Antibody recognition of a mycobacterial forkhead-associated protein

The target is a forkhead-associated protein from an unclassified Mycobacterium, possibly a single domain of it: MAETVELAMHTLLTAISELPEPTHPDFSPKATKTLADLRRLERLASSAARNAKGSPSVILALSGVRRSYNDLMMRAARSPAATLGQRLYGARHRAELNLEEAANGAGLPVSVLEDAEAERSIAPEAARAIENLIAQLTIS

The starting antibody Fv, numbered sequentially along each chain, is: VH: QVQLQQSDAELVKPGASVKISCKASGYTFTFLFIHWVKQKPEQGLEWIGYILLFLGRTKYNEKFKGKATLTADKSSSTAYMQLNSLTSEDSAVYFCKMGDPFYWGQGTTLTVSS VL: DIVMTQSQKFMSTSLGNRVSVTCKASQNIYDDLAWFQQKPGQSPKTLIYSASTRHSGVPDRFTGSGSGTDFTLTINNVQSEDLAEYFCQQYESSVRTFGGGTKLEIK

All structures and binding effects described here are predictions, and none has been measured.

The first step combines light Y30L and D32E, and is strongly disfavored by the calculation. In the starting design, light Y30 lies against target R78 while light D32 forms a salt bridge with it. The variant has no reliable binding pose. Glutamate keeps the charge, so its extra length or the loss of the neighboring aromatic ring may be responsible. The start remains the working design.

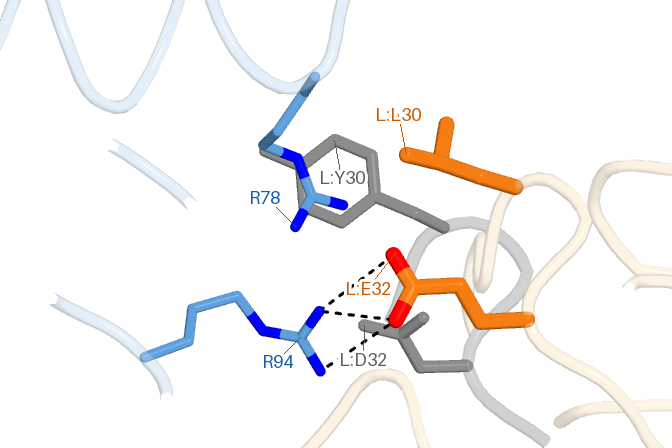
Light D32E and Y30L are shown near target R78 and R94, with old side chains in gray, new ones in orange and target residues in blue. Dashes in these pictures mark polar contacts in a single prediction; the text counts only contacts that most of the models share.

Heavy L52W with heavy D100Q is computed to be unfavorable. Tryptophan rests against target L97, which leucine only grazes, and glutamine keeps the aspartate's contact with target I139. These contacts do not explain the decline, and both mutations are dropped.

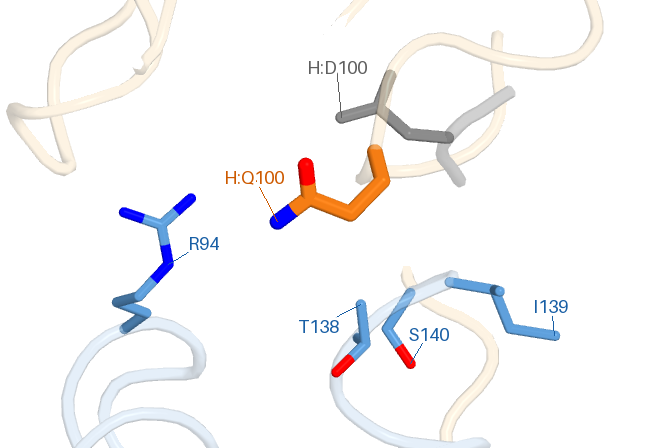
Heavy D100Q is shown with target R94, T138, I139 and S140.

The next step, heavy L55I and F102L with light Y30R, is strongly disfavored and yields no dependable pose. Originally, heavy L55 brushes target L97 and E101, and heavy F102 meets target I139. Light Y30R would put a positive charge beside target R78, so repulsion is plausible, although the mutations are not tested separately.

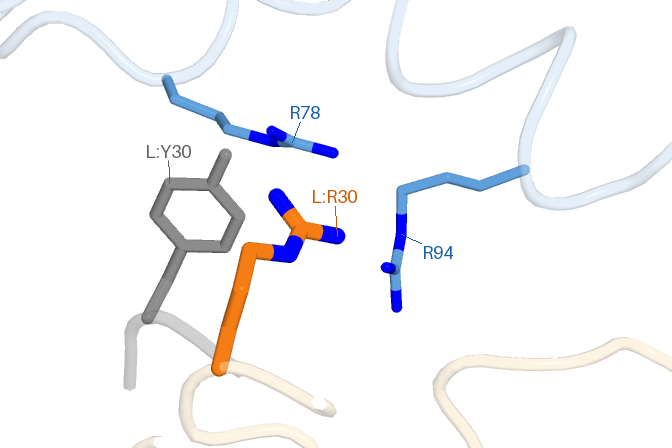
Light Y30R is shown with target R78 and R94.

Heavy F31K, light D32M and light E92Q together are computed to be highly unfavorable, and the complex cannot be modelled with confidence. Heavy F31 normally sits among target L97, G105, L133 and L137, a nonpolar patch ill suited to lysine. The light mutations also remove both acids that pair with target R78. Either loss could be costly.

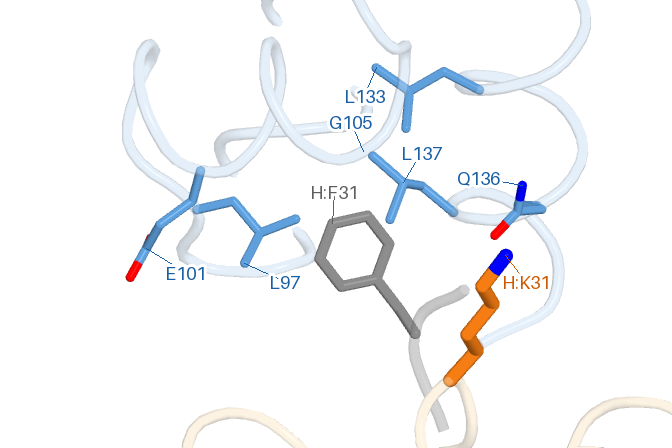
Heavy F31K, laid onto the earlier design's pose, is shown with target L97, G105, L133 and L137.

The calculation disfavors heavy F31L combined with light D32Y. Leucine retains target L97 and G105 but no longer reaches L133 or L137, suggesting that it fills the patch less well. Tyrosine gives up the salt bridge to target R78 for contact with target R94. Heavy T30 also loses its backbone hydrogen bond to target Q136. The working design is unchanged.

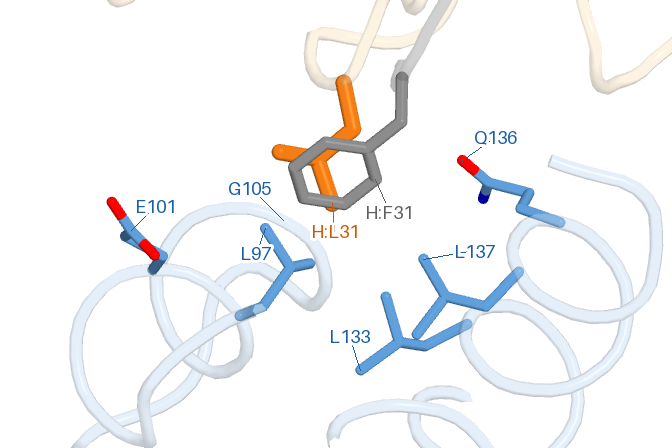
Heavy F31L is shown with target L97, G105, L133 and L137.

Heavy F29T and F33M with light Y91D are strongly disfavored, leaving the binding pose unresolved. The step strips away aromatic rings that touch target Q136, S140 and, faintly, T138, respectively. Their broad surfaces may support the fit, but no single mutation can be blamed.

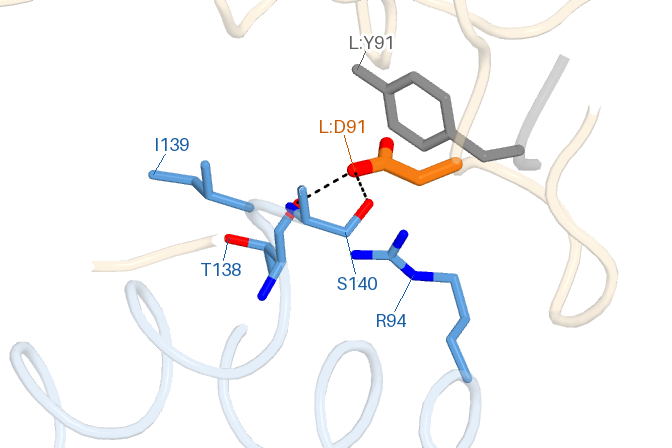
Light Y91D is shown with target R94, T138, I139 and S140.

Pairing heavy F31Y with heavy L52V is computed to be roughly neutral. Tyrosine keeps target L97 and G105, loses L133 and L137, and instead touches E101 and hydrogen-bonds to its backbone. Valine loses the leucine's marginal contact with target L97. The new polar bond may offset the lost nonpolar surface, but neither mutation is adopted.

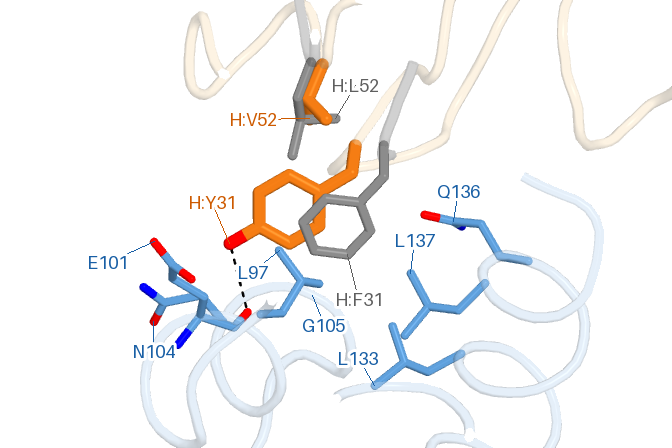
Heavy F31Y and L52V are shown with target L97, E101, G105, L133 and L137.

Heavy L55V and D100N with light Y30F also leave the computed result essentially unchanged. Valine gives up light contact with target L97 and E101. Asparagine stays against target I139 and adds hydrogen bonds to the backbone of target A135 and Q136. Phenylalanine still lies against target R78, suggesting that the ring at light 30 matters more than the hydroxyl. The start remains the working design.

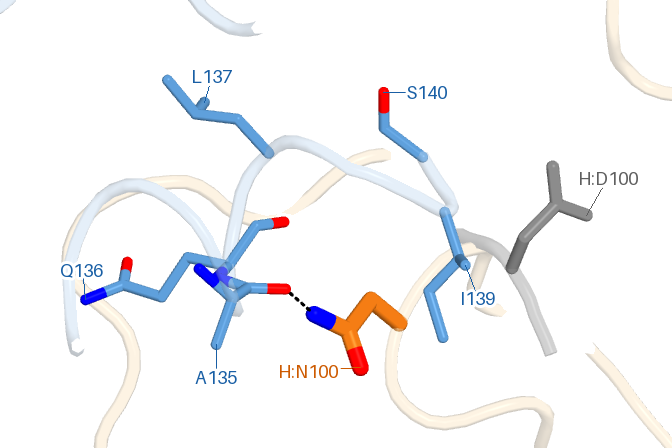
Heavy D100N is shown with target A135, Q136 and I139, with the old binder laid onto the new pose.

Heavy F31W plus heavy F33Q is strongly disfavored by the calculation, and no credible pose emerges. Tryptophan may be too bulky for the patch around target L97 and L137, while glutamine removes the ring that meets target S140. The two effects cannot be separated.

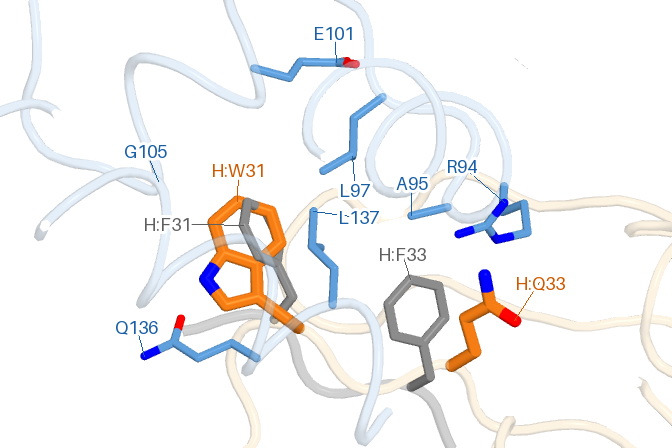
Heavy F31W and F33Q are shown with target A95, L97, G105 and L137.

The combination of heavy F31Q and R57I is computed to be highly unfavorable, again without a trustworthy pose. Glutamine brings a polar amide to the nonpolar patch. Isoleucine can reproduce neither the arginine's salt bridge with target E101 nor its hydrogen bond to the backbone of target E96. Both changes probably spoil complementarity.

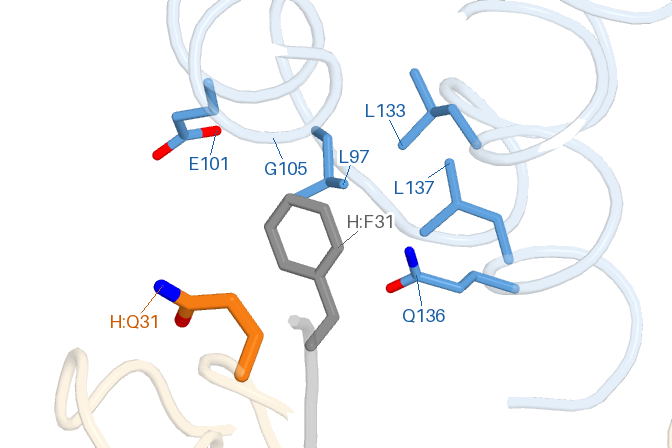
Heavy F31Q, laid onto the earlier design's pose, is shown with target L97, E101, G105 and L137.

Heavy G56D with light S94T is favored by the calculation. Neither residue at heavy 56 makes lasting contact with the target, and threonine at light 94 only skims target E96, as serine does. The contacts offer no explanation, though an effect on loop shape is possible. Both mutations enter the working design.

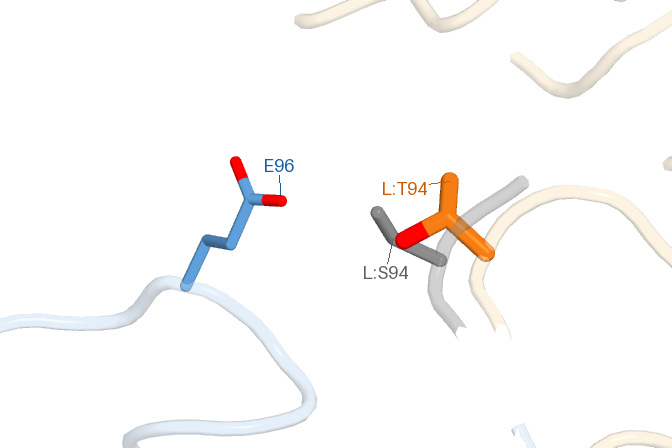
Light S94T is shown with target E96.

On this background, heavy F33W and G99S are computed to be unfavorable. Tryptophan extends contact from target S140 to A95 and L137. Serine, replacing a glycine that scarcely meets target I139 and S140, hydrogen-bonds to their backbones and rests against S140. However, heavy F31 loses its contact and backbone hydrogen bond with target Q136, and light Y91 separates from target I139. Local gains may come at the expense of the surrounding fit, and the pair is set aside.

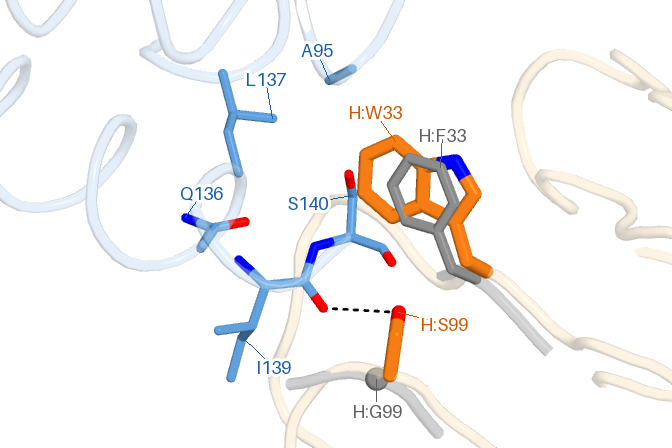
Heavy F33W and G99S are shown with target A95, Q136, L137, I139 and S140.

The calculation favors heavy G99S together with heavy D100P. Serine settles against target S140, proline adds target Q136 to the existing I139 contact, and heavy H35 gains a hydrogen bond to the backbone of S140. Proline may help by stiffening the loop and removing a charge beside a nonpolar residue. Heavy F31 again loses its Q136 interactions, so that loss alone is unlikely to explain the preceding result. The working design takes both mutations.

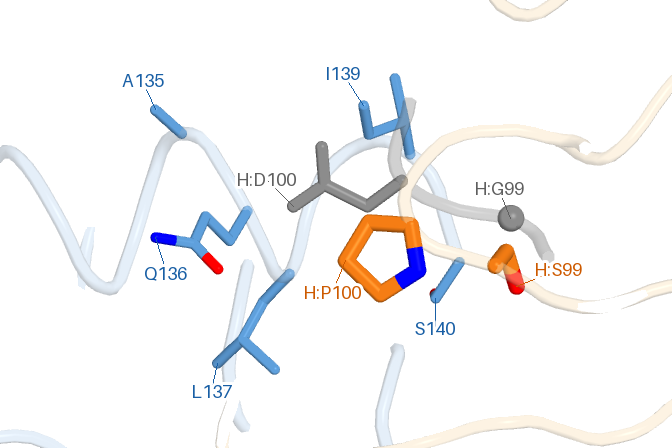
Heavy D100P and G99S are shown with target Q136, I139 and S140.

Heavy Y50Q and K59L with light Y91N are strongly disfavored, and the pose becomes uncertain. Heavy Y50 has no persistent target contact here, but heavy K59 forms a salt bridge with target E96. Light Y91 lies against target I139 and makes a backbone hydrogen bond with target R94. Losing the charge pair and the ring plausibly contributes, and the variant is discarded.

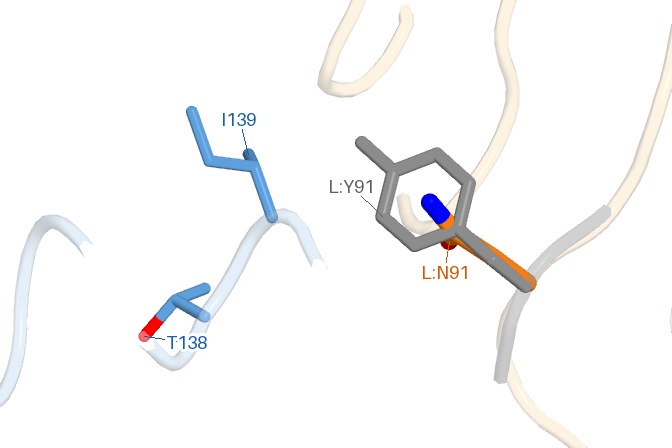
Light Y91N, laid onto the earlier design's pose, is shown with target T138 and I139.

A step joining heavy R57V and S99D is computed to be highly unfavorable, with no reliable pose. Valine cannot replace the arginine's bonds to target E96 and E101. Aspartate would bring a negative charge to target S140, the last residue of the modelled chain, whose terminal carboxylate could repel it. Both replacements of heavy R57 fare badly, though each has a companion mutation.

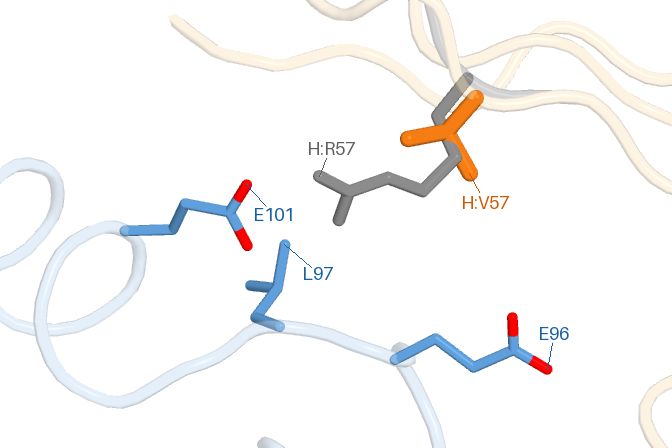
Heavy R57V, laid onto the earlier design's pose, is shown with target E96, L97 and E101.

Heavy F29V with light S50Y is disfavored by the calculation. Phenylalanine at heavy 29 now covers target Q136 and L137, whereas valine just brushes Q136. Tyrosine turns a marginal contact with target I139 into firmer contact with T138 and I139. Yet light Y91 loses I139, and heavy H35 loses its bond to target S140. The added ring may displace established partners, and neither mutation is kept.

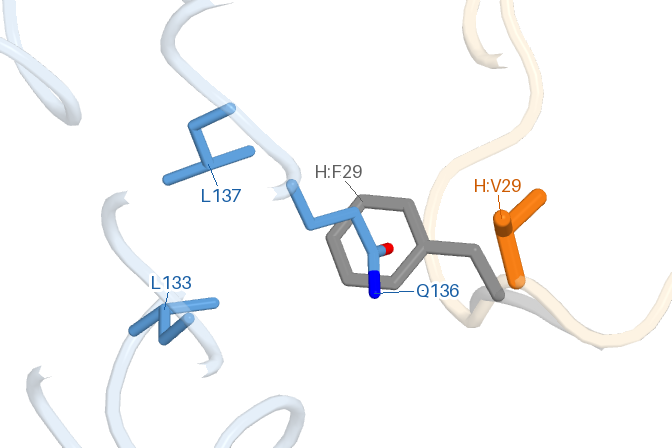
Heavy F29V is shown with target L133, Q136 and L137.

Heavy F33W, P101V and F102L together are computed to be favorable. Tryptophan adds target A95 to its S140 contact. Valine loses the proline's faint touch on target I139, while leucine meets I139 more fully than phenylalanine does. Elsewhere, heavy F31 regains target Q136, heavy Y50 hydrogen-bonds to target E96, and heavy F54 reaches target G105. Heavy P100 leaves I139, and target R94 loses a salt bridge with light D32 and its backbone bond with light Y91. Since heavy F33W and light-touch changes nearby arrive together, credit cannot be assigned. Heavy F33W and F102L each appear in an earlier unfavorable step, so their effects may depend on their companions. All three mutations are carried forward.

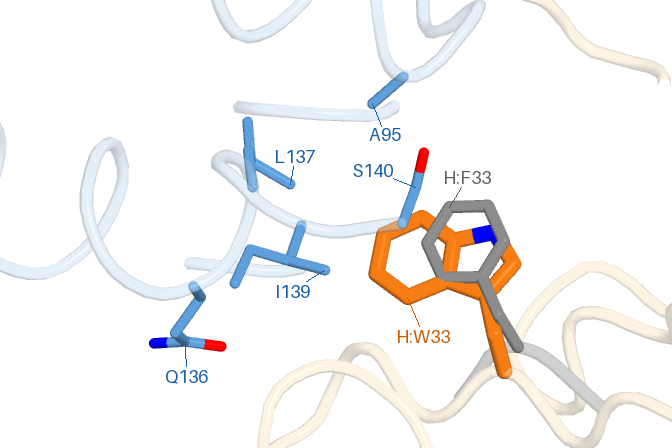
Heavy F33W is shown with target A95, L137, I139 and S140.

This working design is the best overall, strongly favored over the start and with a confidently predicted interface. It carries heavy F33W, G56D, G99S, D100P, P101V and F102L, and light S94T: VH: QVQLQQSDAELVKPGASVKISCKASGYTFTFLWIHWVKQKPEQGLEWIGYILLFLDRTKYNEKFKGKATLTADKSSSTAYMQLNSLTSEDSAVYFCKMSPVLYWGQGTTLTVSS VL: DIVMTQSQKFMSTSLGNRVSVTCKASQNIYDDLAWFQQKPGQSPKTLIYSASTRHSGVPDRFTGSGSGTDFTLTINNVQSEDLAEYFCQQYESTVRTFGGGTKLEIK

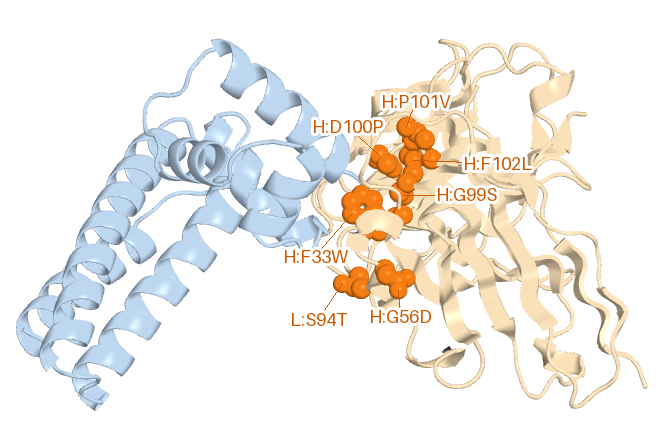
The whole final complex is shown with the target in pale blue, the binder in pale orange and side chains that differ from the start as orange spheres.

The predictions favor phenylalanine at heavy 31, against the nonpolar patch of target L97, A102, G105, L133 and L137. Tyrosine appears tolerated, while variants with smaller, larger, charged or amide side chains there fare worse. Heavy F29 supplies a further ring at target Q136. The acidic target residues E96 and E101 suit heavy K59 and R57, with hydrogen bonds to E96 from heavy Y50 and light T94. Target R78 suits an aromatic ring at light 30 and aspartate at light 32.

At the end of the target chain, the predictions favor nonpolar contact with I139 from heavy L102 and light Y49 and Y91. Target S140 suits a ring at heavy 33 and hydrogen bonds from heavy H35, heavy S99 and light R96, with heavy P100 nearby against target Q136. Although every mutation is tested in combination, the pattern argues against breaking the charge pairs, placing like charges together, removing the rings at heavy 29, 31 and 33 or light 30 and 91, and adding bulk that displaces existing contacts.